The target is a condensation domain-containing protein from Planosporangium thailandense.

Target sequence: LSQGDQGVYLEQNTFVLDGVPDPRVLGAAWQHVVDATPVLRSRIAWEGVAEPVQVVCRRVGVPIGYLDWSHLPEADRRRELRQLLASERERGIDLAVAPLMRLTLARLSATEVQVVWTFHHVLLDGWSTFQLLTD

Starting nanobody, numbered sequentially: QVQLVESGGGLVQAGGSLRLSCAASGFTSPPLIMAWYRQAPGKEREWVAAIQYSGSSTRYADSVKGRFTISRDNAKNTVYLQMNSLKPEDTAVYYCNVFLLLRSGGLPQYWGQGTQVTVSA

Structure prediction before any mutation:
């Protein structure tokens, strides 16, 4: 939480999944969860309203990056992961643009994928007040 | 308790500039979002600009883009609105708005009392 100004409200989950020959199937699964879960499509809106409101978007595409680290030694994979995590924190997440997350899927082998999921802390804590809006 | 104090309003000729400030206090975490709204007589309050904690995510209403700049000083928990090339249509009471993210979960918002900006032709 105390990662300078850029990363204060960002969460990053990293883990390796095995048994995934096609990372795009994993990306599609993430997309299906977002499609099924309205709060994951939330953003904050200011324009056209007298006070800021939470908006649930009907459809959003999850920003997914696909990388191939299968040719890298372990030390290089660790360096790439550290650099990715740092750059994602520095970039931040714009609360005005749903979804409040990004996903990177890096191939490690024919069946292993490094998952890096960066999302805004507000998704963990939920929203105590909802004003339902659609696109 | 959370307090928002706007300052910097006043009377200015068209084409002039003003800088508004809003000092925020009384919270344990930095405001997630700080924003400016304005309300002209007989009109609904409208959004002007917003800035997120990171400082890199700024947004502006179309009517003020290129003329107004929002910024924040996280050490002072203060948001600023630099207003250049002011027009009579910018005449309004300007309100500071903040969103907090509570550790218990929740996004309470708070409003200042407003500062008057009057732009003469």
């Amino acid at each position: 939480l105390s990662q300078g100004d850029q990363g204060v409200y960002l969460e990053q989950n990293t883990f390796v999944l095995d048994g995934v020959p096609d990372p795009r199937v994993l990306g599609a699964a993430w997309q299906h969860v977002v499609d099924a879960t309205p709060v994951l499509r939330s953003r904050i809106a200011w324009e056209g309203v007298a006070e800021p409101v939470q908006v649930v978007c009907r459809r959003v595409g999850v920003p997914i990056g696909y990388l191939d680290w299968s040719h890298l030694p372990e030390a290089d994979r660790r360096r790439e992961l550290r650099q990715l995590l740092a750059s994602e924190r520095e970039r931040g997440i714009d609360l005005a643009v749903a979804p409040l997350m990004r996903l990177t899927l890096a191939r490690l082998s024919a069946t292993e994928v490094q998952v890096v999921w960066t999302f805004h802390h507000v998704l963990l804590d939920g929203w105590s007040t909802f004003q339902l809006l659609t696109d | 308790q959370v307090q928002l104090v706007e300052s910097g309003g006043g009377l200015v000729q068209a084409g002039g500039s003003l800088r508004l400030s809003c000092a925020a206090s009384g919270f344990t975490s930095p405001p997630l979002i700080m924003a400016w709204y304005r309300q002209a007589p007989g009109k609904e309050r409208e959004w002007v600009a917003a800035i997120q904690y990171s400082g890199s995510s700024t947004r502006y209403a179309d009517s003020v883009k290129g003329r107004f700049t929002i910024s924040r000083d996280n050490a002072k928990n203060t948001v600023y609105l630099q207003m250049n090339s002011l027009k009579p249509e910018d005449t309004a009471v300007y309100y500071c708005n903040v969103f907090l993210l509570l550790r218990s979960g929740g996004l309470p918002q708070y409003w200042g009392q407003g500062t008057q900006v009057t732009v003469s032709a």

All structures and binding changes here are computational predictions, not laboratory measurements.

Q: The binder's Ile33 contacts target Ile44, Trp46 and Leu95, and its Leu107 meets target Val122 and Trp127. What does I33N+A35R+L102I+L107F do?

A: It is predicted to weaken binding. No reliable pose emerges, so contacts cannot explain why, though asparagine may suit that hydrophobic patch poorly.

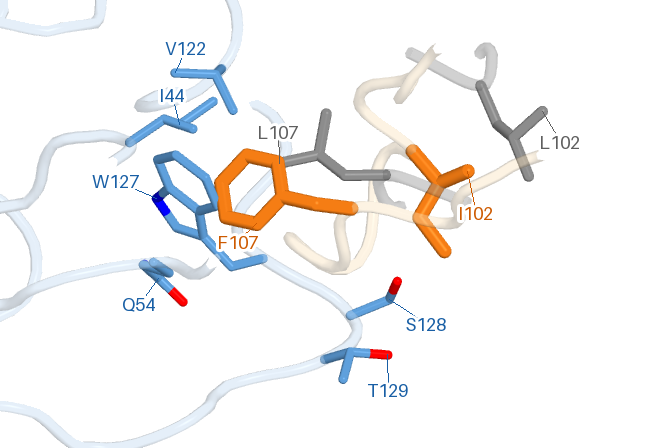
L107F and L102I overlaid on the starting pose near target Val122 and Trp127, with old side chains gray, new ones orange and target residues blue. The close-ups each come from a single predicted structure, whose polar contacts are dashed; the text counts only contacts that most of the models share.

Q: In CDR3, Leu101 lies against target Tyr9, His121 and Val122, while binder Asn97 and Gln109 touch target Pro52. How does N97L+L101W+Q109H fare?

A: Predicted affinity is about the same, so the starting design remains the parent. Trp101 additionally reaches target Leu124, and His109 hydrogen-bonds to target Glu51. There seems to be room for a large ring at 101.

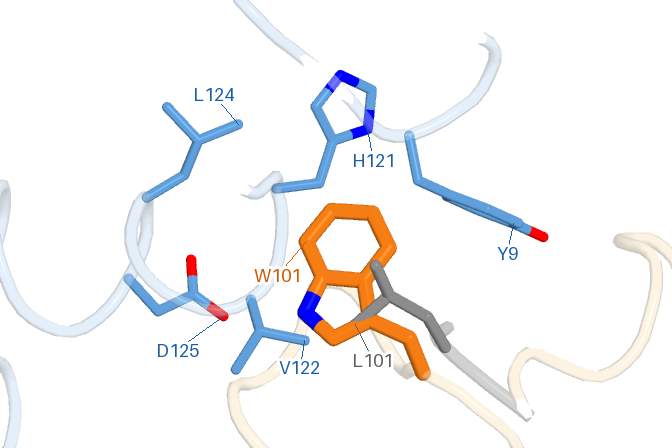
L101W beside target Tyr9, His121, Val122 and Leu124.

Q: Binder Gln52 hydrogen-bonds to target Asp94 and the Leu95 backbone. What happens with Q52I+L107S?

A: The variant is predicted to bind far worse and cannot be placed reliably. Isoleucine cannot make those bonds, and serine offers less hydrophobic surface; either could matter.

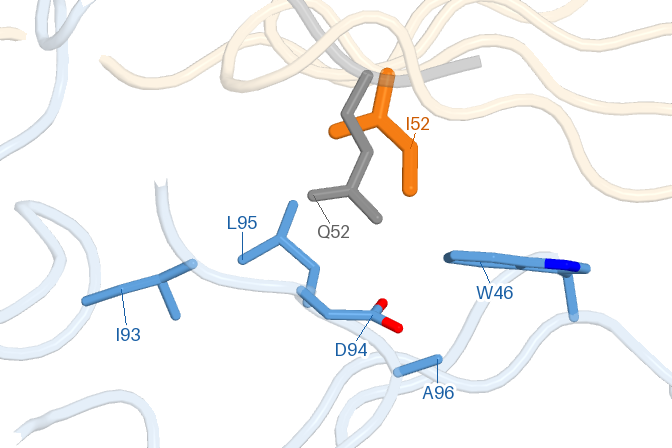
Q52I near target Ile93, Asp94 and Leu95.

Q: Binder Tyr53 rests on target Asp5, Val8 and Tyr9, and binder Phe99 on target Ile44 and Pro52. What about Y53M+F99D+Q109W?

A: The modelled interaction gets much weaker. The pose is uncertain, but placing aspartate's charge against a nonpolar surface is a plausible cost.

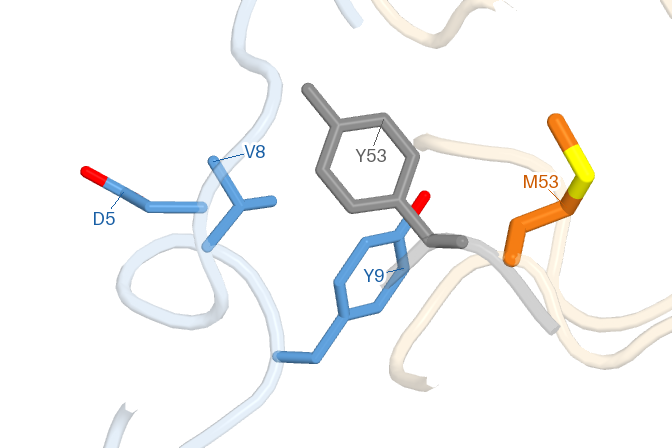
Y53M near target Asp5, Val8 and Tyr9.

Q: Binder Ser54 grazes target Gln6. What follows from S54G+F99L, which also replaces the ring beside target Ile44?

A: Predicted affinity is higher, and this variant becomes the parent. Gly54 has no steady contact and Leu99 only brushes Ile44. However, binder Gln52 trades its hydrogen bond to target Asp94 for one to the Ile93 backbone, and binder Gln109 bonds to target Glu51. Smaller side chains may let the loops settle differently.

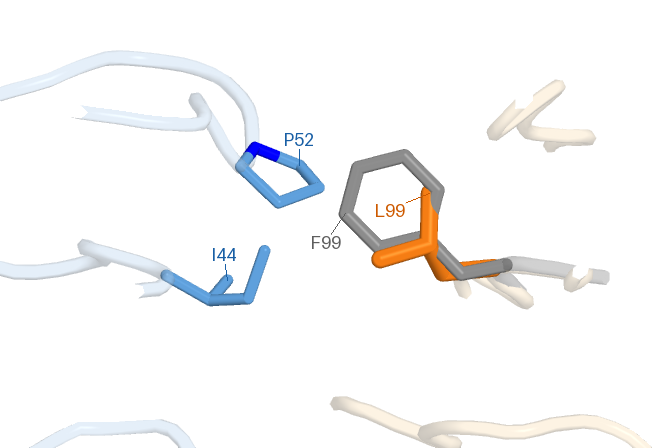
F99L beside target Ile44 and Pro52.

Q: Binder Ile33 still meets target Ile44, Trp46 and Leu95, while Leu107 now skims target Ile44 and Gln54. How does I33L+L107Y+Q109N compare?

A: Predicted binding hardly changes, and the parent stays. Leu33 contacts target Trp46 and Pro52, and Tyr107 engages target Ile44, Gln54 and Val122. Binder Tyr53 loses target Asp5 and Val8, so gains and losses may cancel.

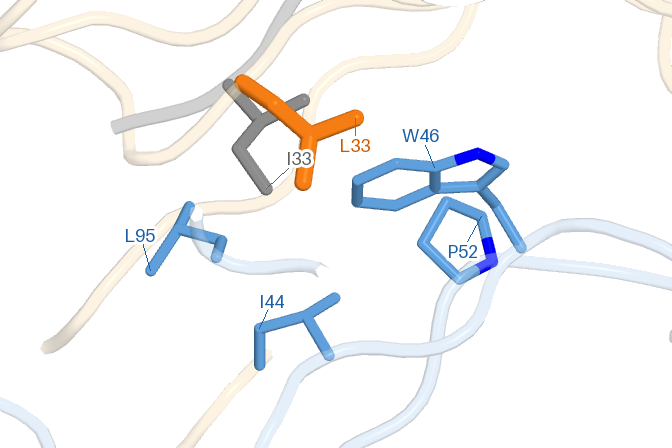
I33L among target Ile44, Trp46, Pro52 and Leu95.

Q: Binder Ser29, Gly55 and Ser57 lightly touch target Tyr9, Glu90 and Asp94, respectively. What does S29D+G55Q+S57A+R103F do?

A: It is computed to be roughly neutral and is not kept. Gln55 reaches target Gly92 and bonds to the Ile93 backbone, perhaps offset by binder Tyr53 losing its bond to target Asp5.

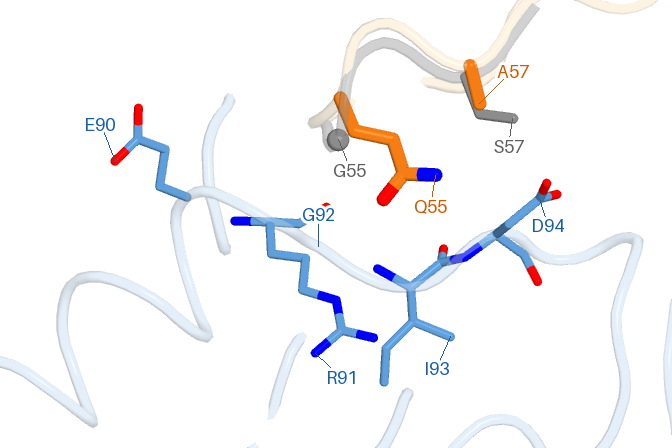
G55Q and S57A along target Glu90 to Asp94.

Q: Binder Leu101 sits by target Tyr9, His121 and Val122, and Gln109 bonds to target Glu51. What comes of G54L+L101M+L107F+Q109I?

A: Predicted affinity is much lower. Met101 keeps the same partners, and Leu54 and Phe107 gain contacts, but Ile109 loses Glu51 and binder Gln52 loses its bond to target Ile93. Added hydrophobic contact apparently fails to compensate.

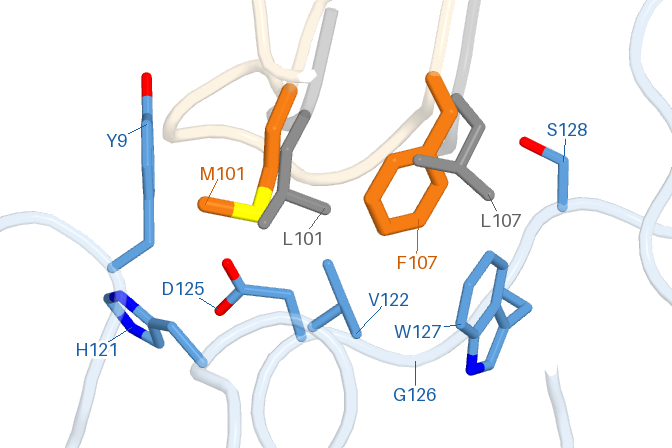
L101M and L107F near target Tyr9, His121, Val122 and Trp127.

Q: Binder Tyr53 hydrogen-bonds to target Asp5, and Arg59 forms a salt bridge with target Asp94. How does Y53K+G54N+R59K+L101R fare?

A: It is predicted to weaken binding greatly. The pose shifts, Lys59 lacks the salt bridge, Lys53 retains only Asp5, and Arg101 has no stable partner. Charged side chains probably suit the surface around target Tyr9 poorly.

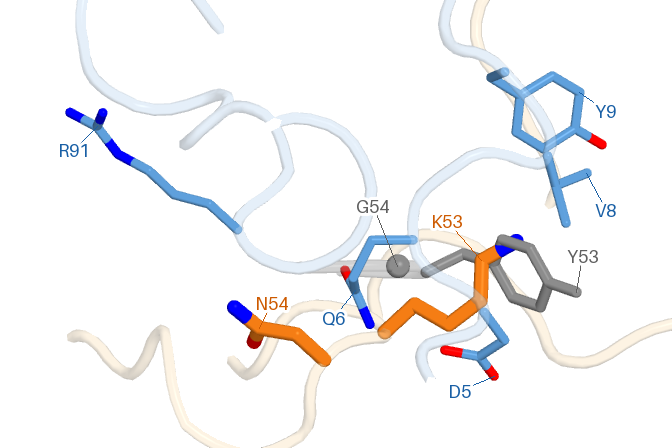
Y53K and G54N near target Asp5, Gln6, Val8 and Tyr9.

Q: Binder Tyr53 and Leu101 both contact target Tyr9, while Leu99 brushes target Ile44. What happens with Y53D+L99Y+L101Q?

A: The combination is computed to be strongly unfavorable. Asp53 loses target Asp5 and Val8, and Gln101 loses Tyr9 despite bonding to the target's His121 backbone. Repulsion from Asp5 and reduced hydrophobic cover may both contribute.

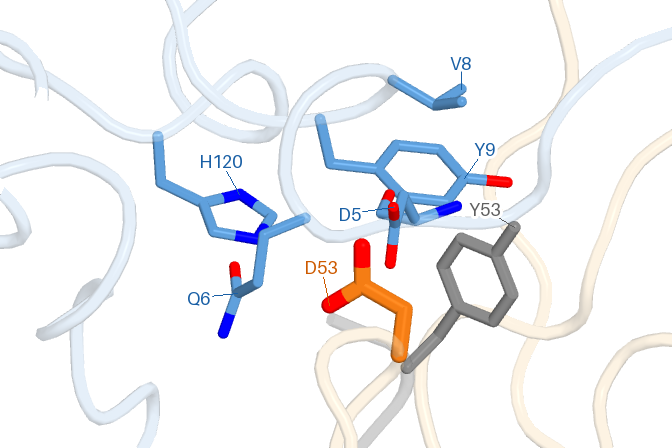
Y53D near target Asp5, Val8 and Tyr9.

Q: Binder Gly55 only grazes target Glu90, and Leu102 has no steady partner. What about G55T+L101Y+L102R+Q109N?

A: This variant is predicted to bind better and becomes the parent. Thr55 meets target Gly92 and Ile93, while Tyr101 keeps leucine's partners. Arg102 stays free, and Asn109 touches only target Pro52. The new CDR2 contact and the aromatic ring may help, but neither is tested alone.

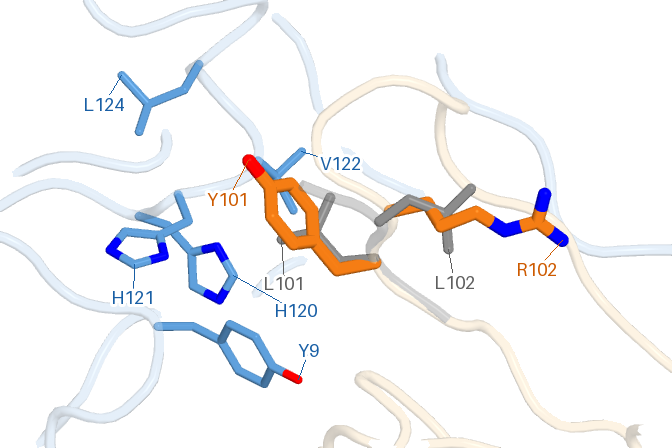
L101Y and L102R near target Tyr9, His121 and Val122.

Q: Binder Arg59 lies against target Trp46 and Ala96 while pairing with Asp94, and Asn109 touches target Pro52. What does R59L+N109I do?

A: The modelled interaction gets weaker. Ile109 retains Pro52, but Leu59 keeps only Trp46, making the lost salt bridge a likely cause.

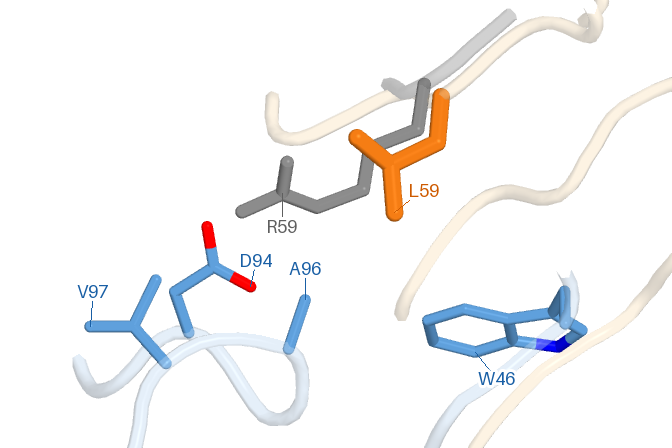
R59L beside target Trp46, Asp94 and Ala96.

Q: Binder Leu32 and Ile33 both contact target Leu95, and Arg59 pairs with target Asp94. How does L32I+I33T+R59Y compare?

A: It is predicted to strengthen binding and is carried forward. Tyr59 hydrogen-bonds to Asp94 while covering target Trp46 and Ala96, a mixed surface that seems suited to a ring bearing a hydroxyl. Binder Ile32, Thr33 and Tyr53 make less contact, but Gly54 gains a backbone bond to target Gly7, and binder Arg72 a salt bridge to target Asp5. The benefit may lie in this wider rearrangement.

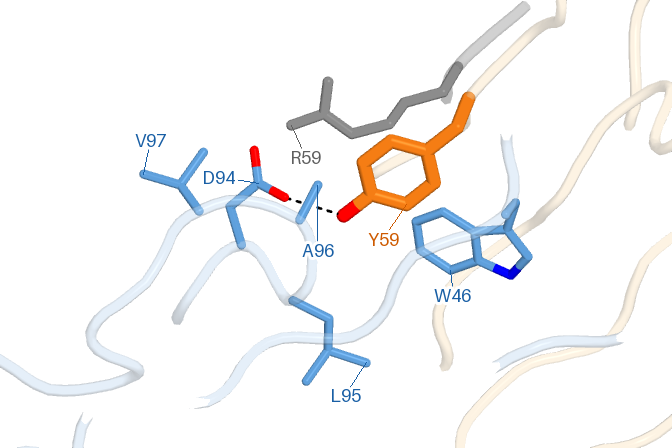
R59Y beside target Trp46, Asp94 and Ala96.

Q: Binder Asn97 touches target Pro52, and the backbone of binder Gly105 bonds to target Asp125. What follows from N97T+G105S?

A: Predicted affinity is far lower. The pose moves, neither new residue holds a contact, and binder Pro30 and Ile32 lose interactions with target Tyr9. Glycine may permit a loop shape that serine disfavors, though N97T could also be responsible.

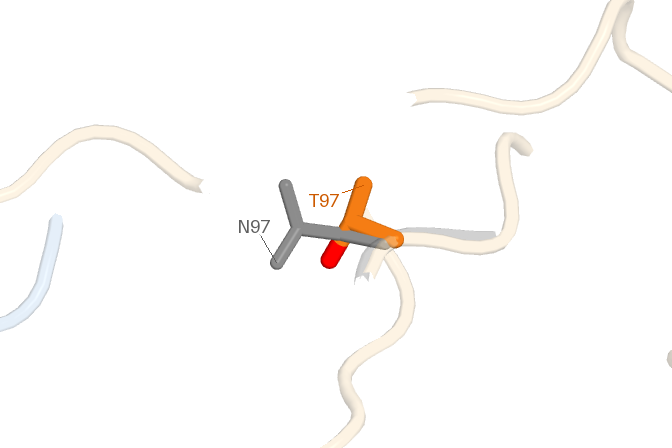
N97T with the parent overlaid on the variant's pose, and no target residue near enough to draw.

Q: Binder Arg102 skims target Asp125, and Asn109 now bonds to target Glu51. What does R102S+N109Q do?

A: The modelled interaction is about as strong, so the parent stays. Ser102 remains peripheral, and Gln109 bonds to the target's Pro52 backbone instead, apparently an even exchange.

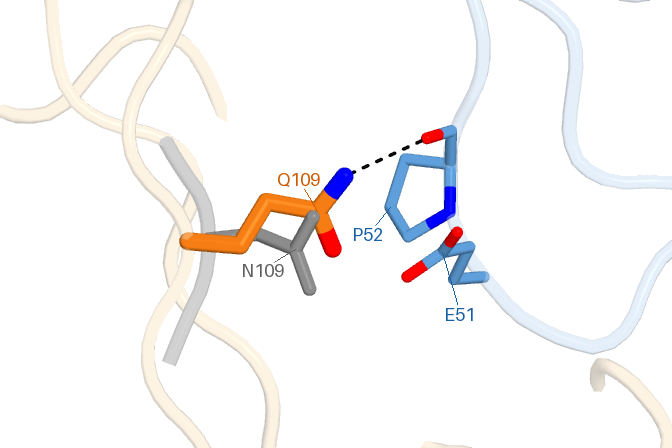
N109Q beside target Glu51 and Pro52.

Q: Binder Gly54 bonds to target Gly7, while its neighbors Tyr53 and Ser56 make only glancing contacts. How does Y53D+G54L+S56F fare?

A: It is predicted to bind worse. Leu54 meets target Val8 and Phe56 meets target Gln3, but the Gly7 bond and binder Arg72's salt bridge disappear. Bulk at 54 may hinder the loop's close approach.

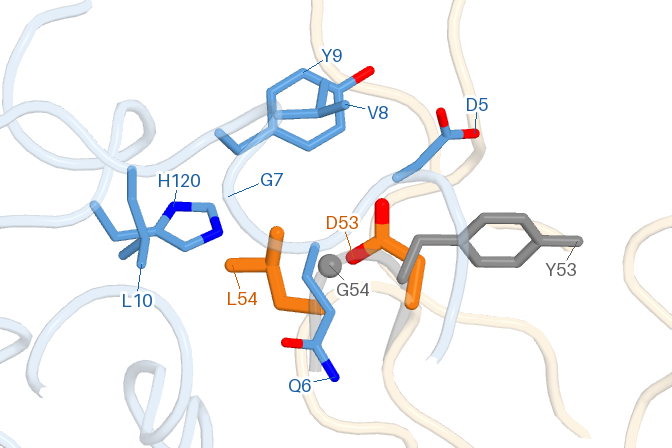
G54L and Y53D along target Asp5 to Leu10.

Q: Binder Gly54 and Tyr59 hydrogen-bond to target Gly7 and Asp94, respectively. What comes of G54E+Y59L+N97L?

A: These substitutions are computed to be highly unfavorable. Glu54 still bonds to the Gly7 backbone and Leu97 keeps target Pro52, but Leu59 holds only target Trp46, and binder Arg72's salt bridge is lost. Giving up both target Asp94 and Asp5 probably matters.

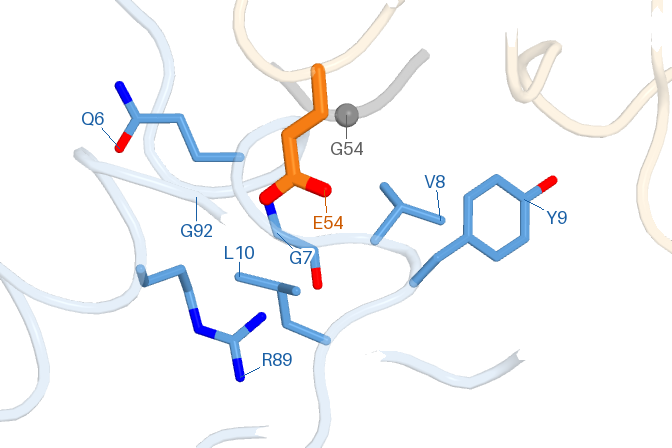
G54E near target Gln6, Gly7 and Leu10.

The best design is L32I+I33T+S54G+G55T+R59Y+F99L+L101Y+L102R+Q109N. It is predicted to bind far better than the start, with a confidently modelled interface.

Final sequence: QVQLVESGGGLVQAGGSLRLSCAASGFTSPPITMAWYRQAPGKEREWVAAIQYGTSSTYYADSVKGRFTISRDNAKNTVYLQMNSLKPEDTAVYYCNVLLYRRSGGLPNYWGQGTQVTVSA

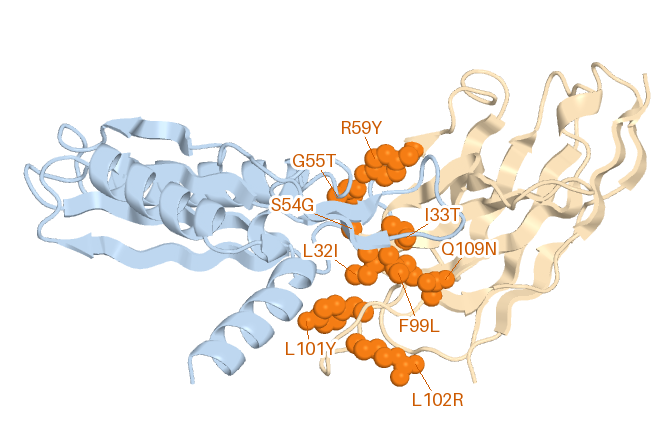
The final complex, with the target pale blue, the binder pale orange and substituted side chains as orange spheres.

Because substitutions always came in groups, preferences at single positions are inferences. In CDR2, the predictions favor Gln52 bonding to the target's Ile93 and Leu95 backbone, glycine at 54 beside target Gly7, and threonine at 55 against target Gly92. Position 59 does best with a side chain that both covers target Trp46 and bonds to Asp94, as tyrosine or arginine does.

In CDR3, they favor leucine at 99, tyrosine or another large, mostly hydrophobic residue at 101 against target Tyr9 and His121, glycines at 105 and 106 bonding to target Asp125, and a polar residue at 109 near target Glu51. Binder Pro30 and Ile32 also hold target Tyr9. In the framework, Tyr37, Trp47 and Trp111 cover the target's Trp46 to Pro52 stretch, and binder Arg72 pairs with target Asp5.

The predictions disfavor variants with charge at 53, 99 or 101, larger residues at 54, or purely aliphatic side chains at 52, 59 or 109.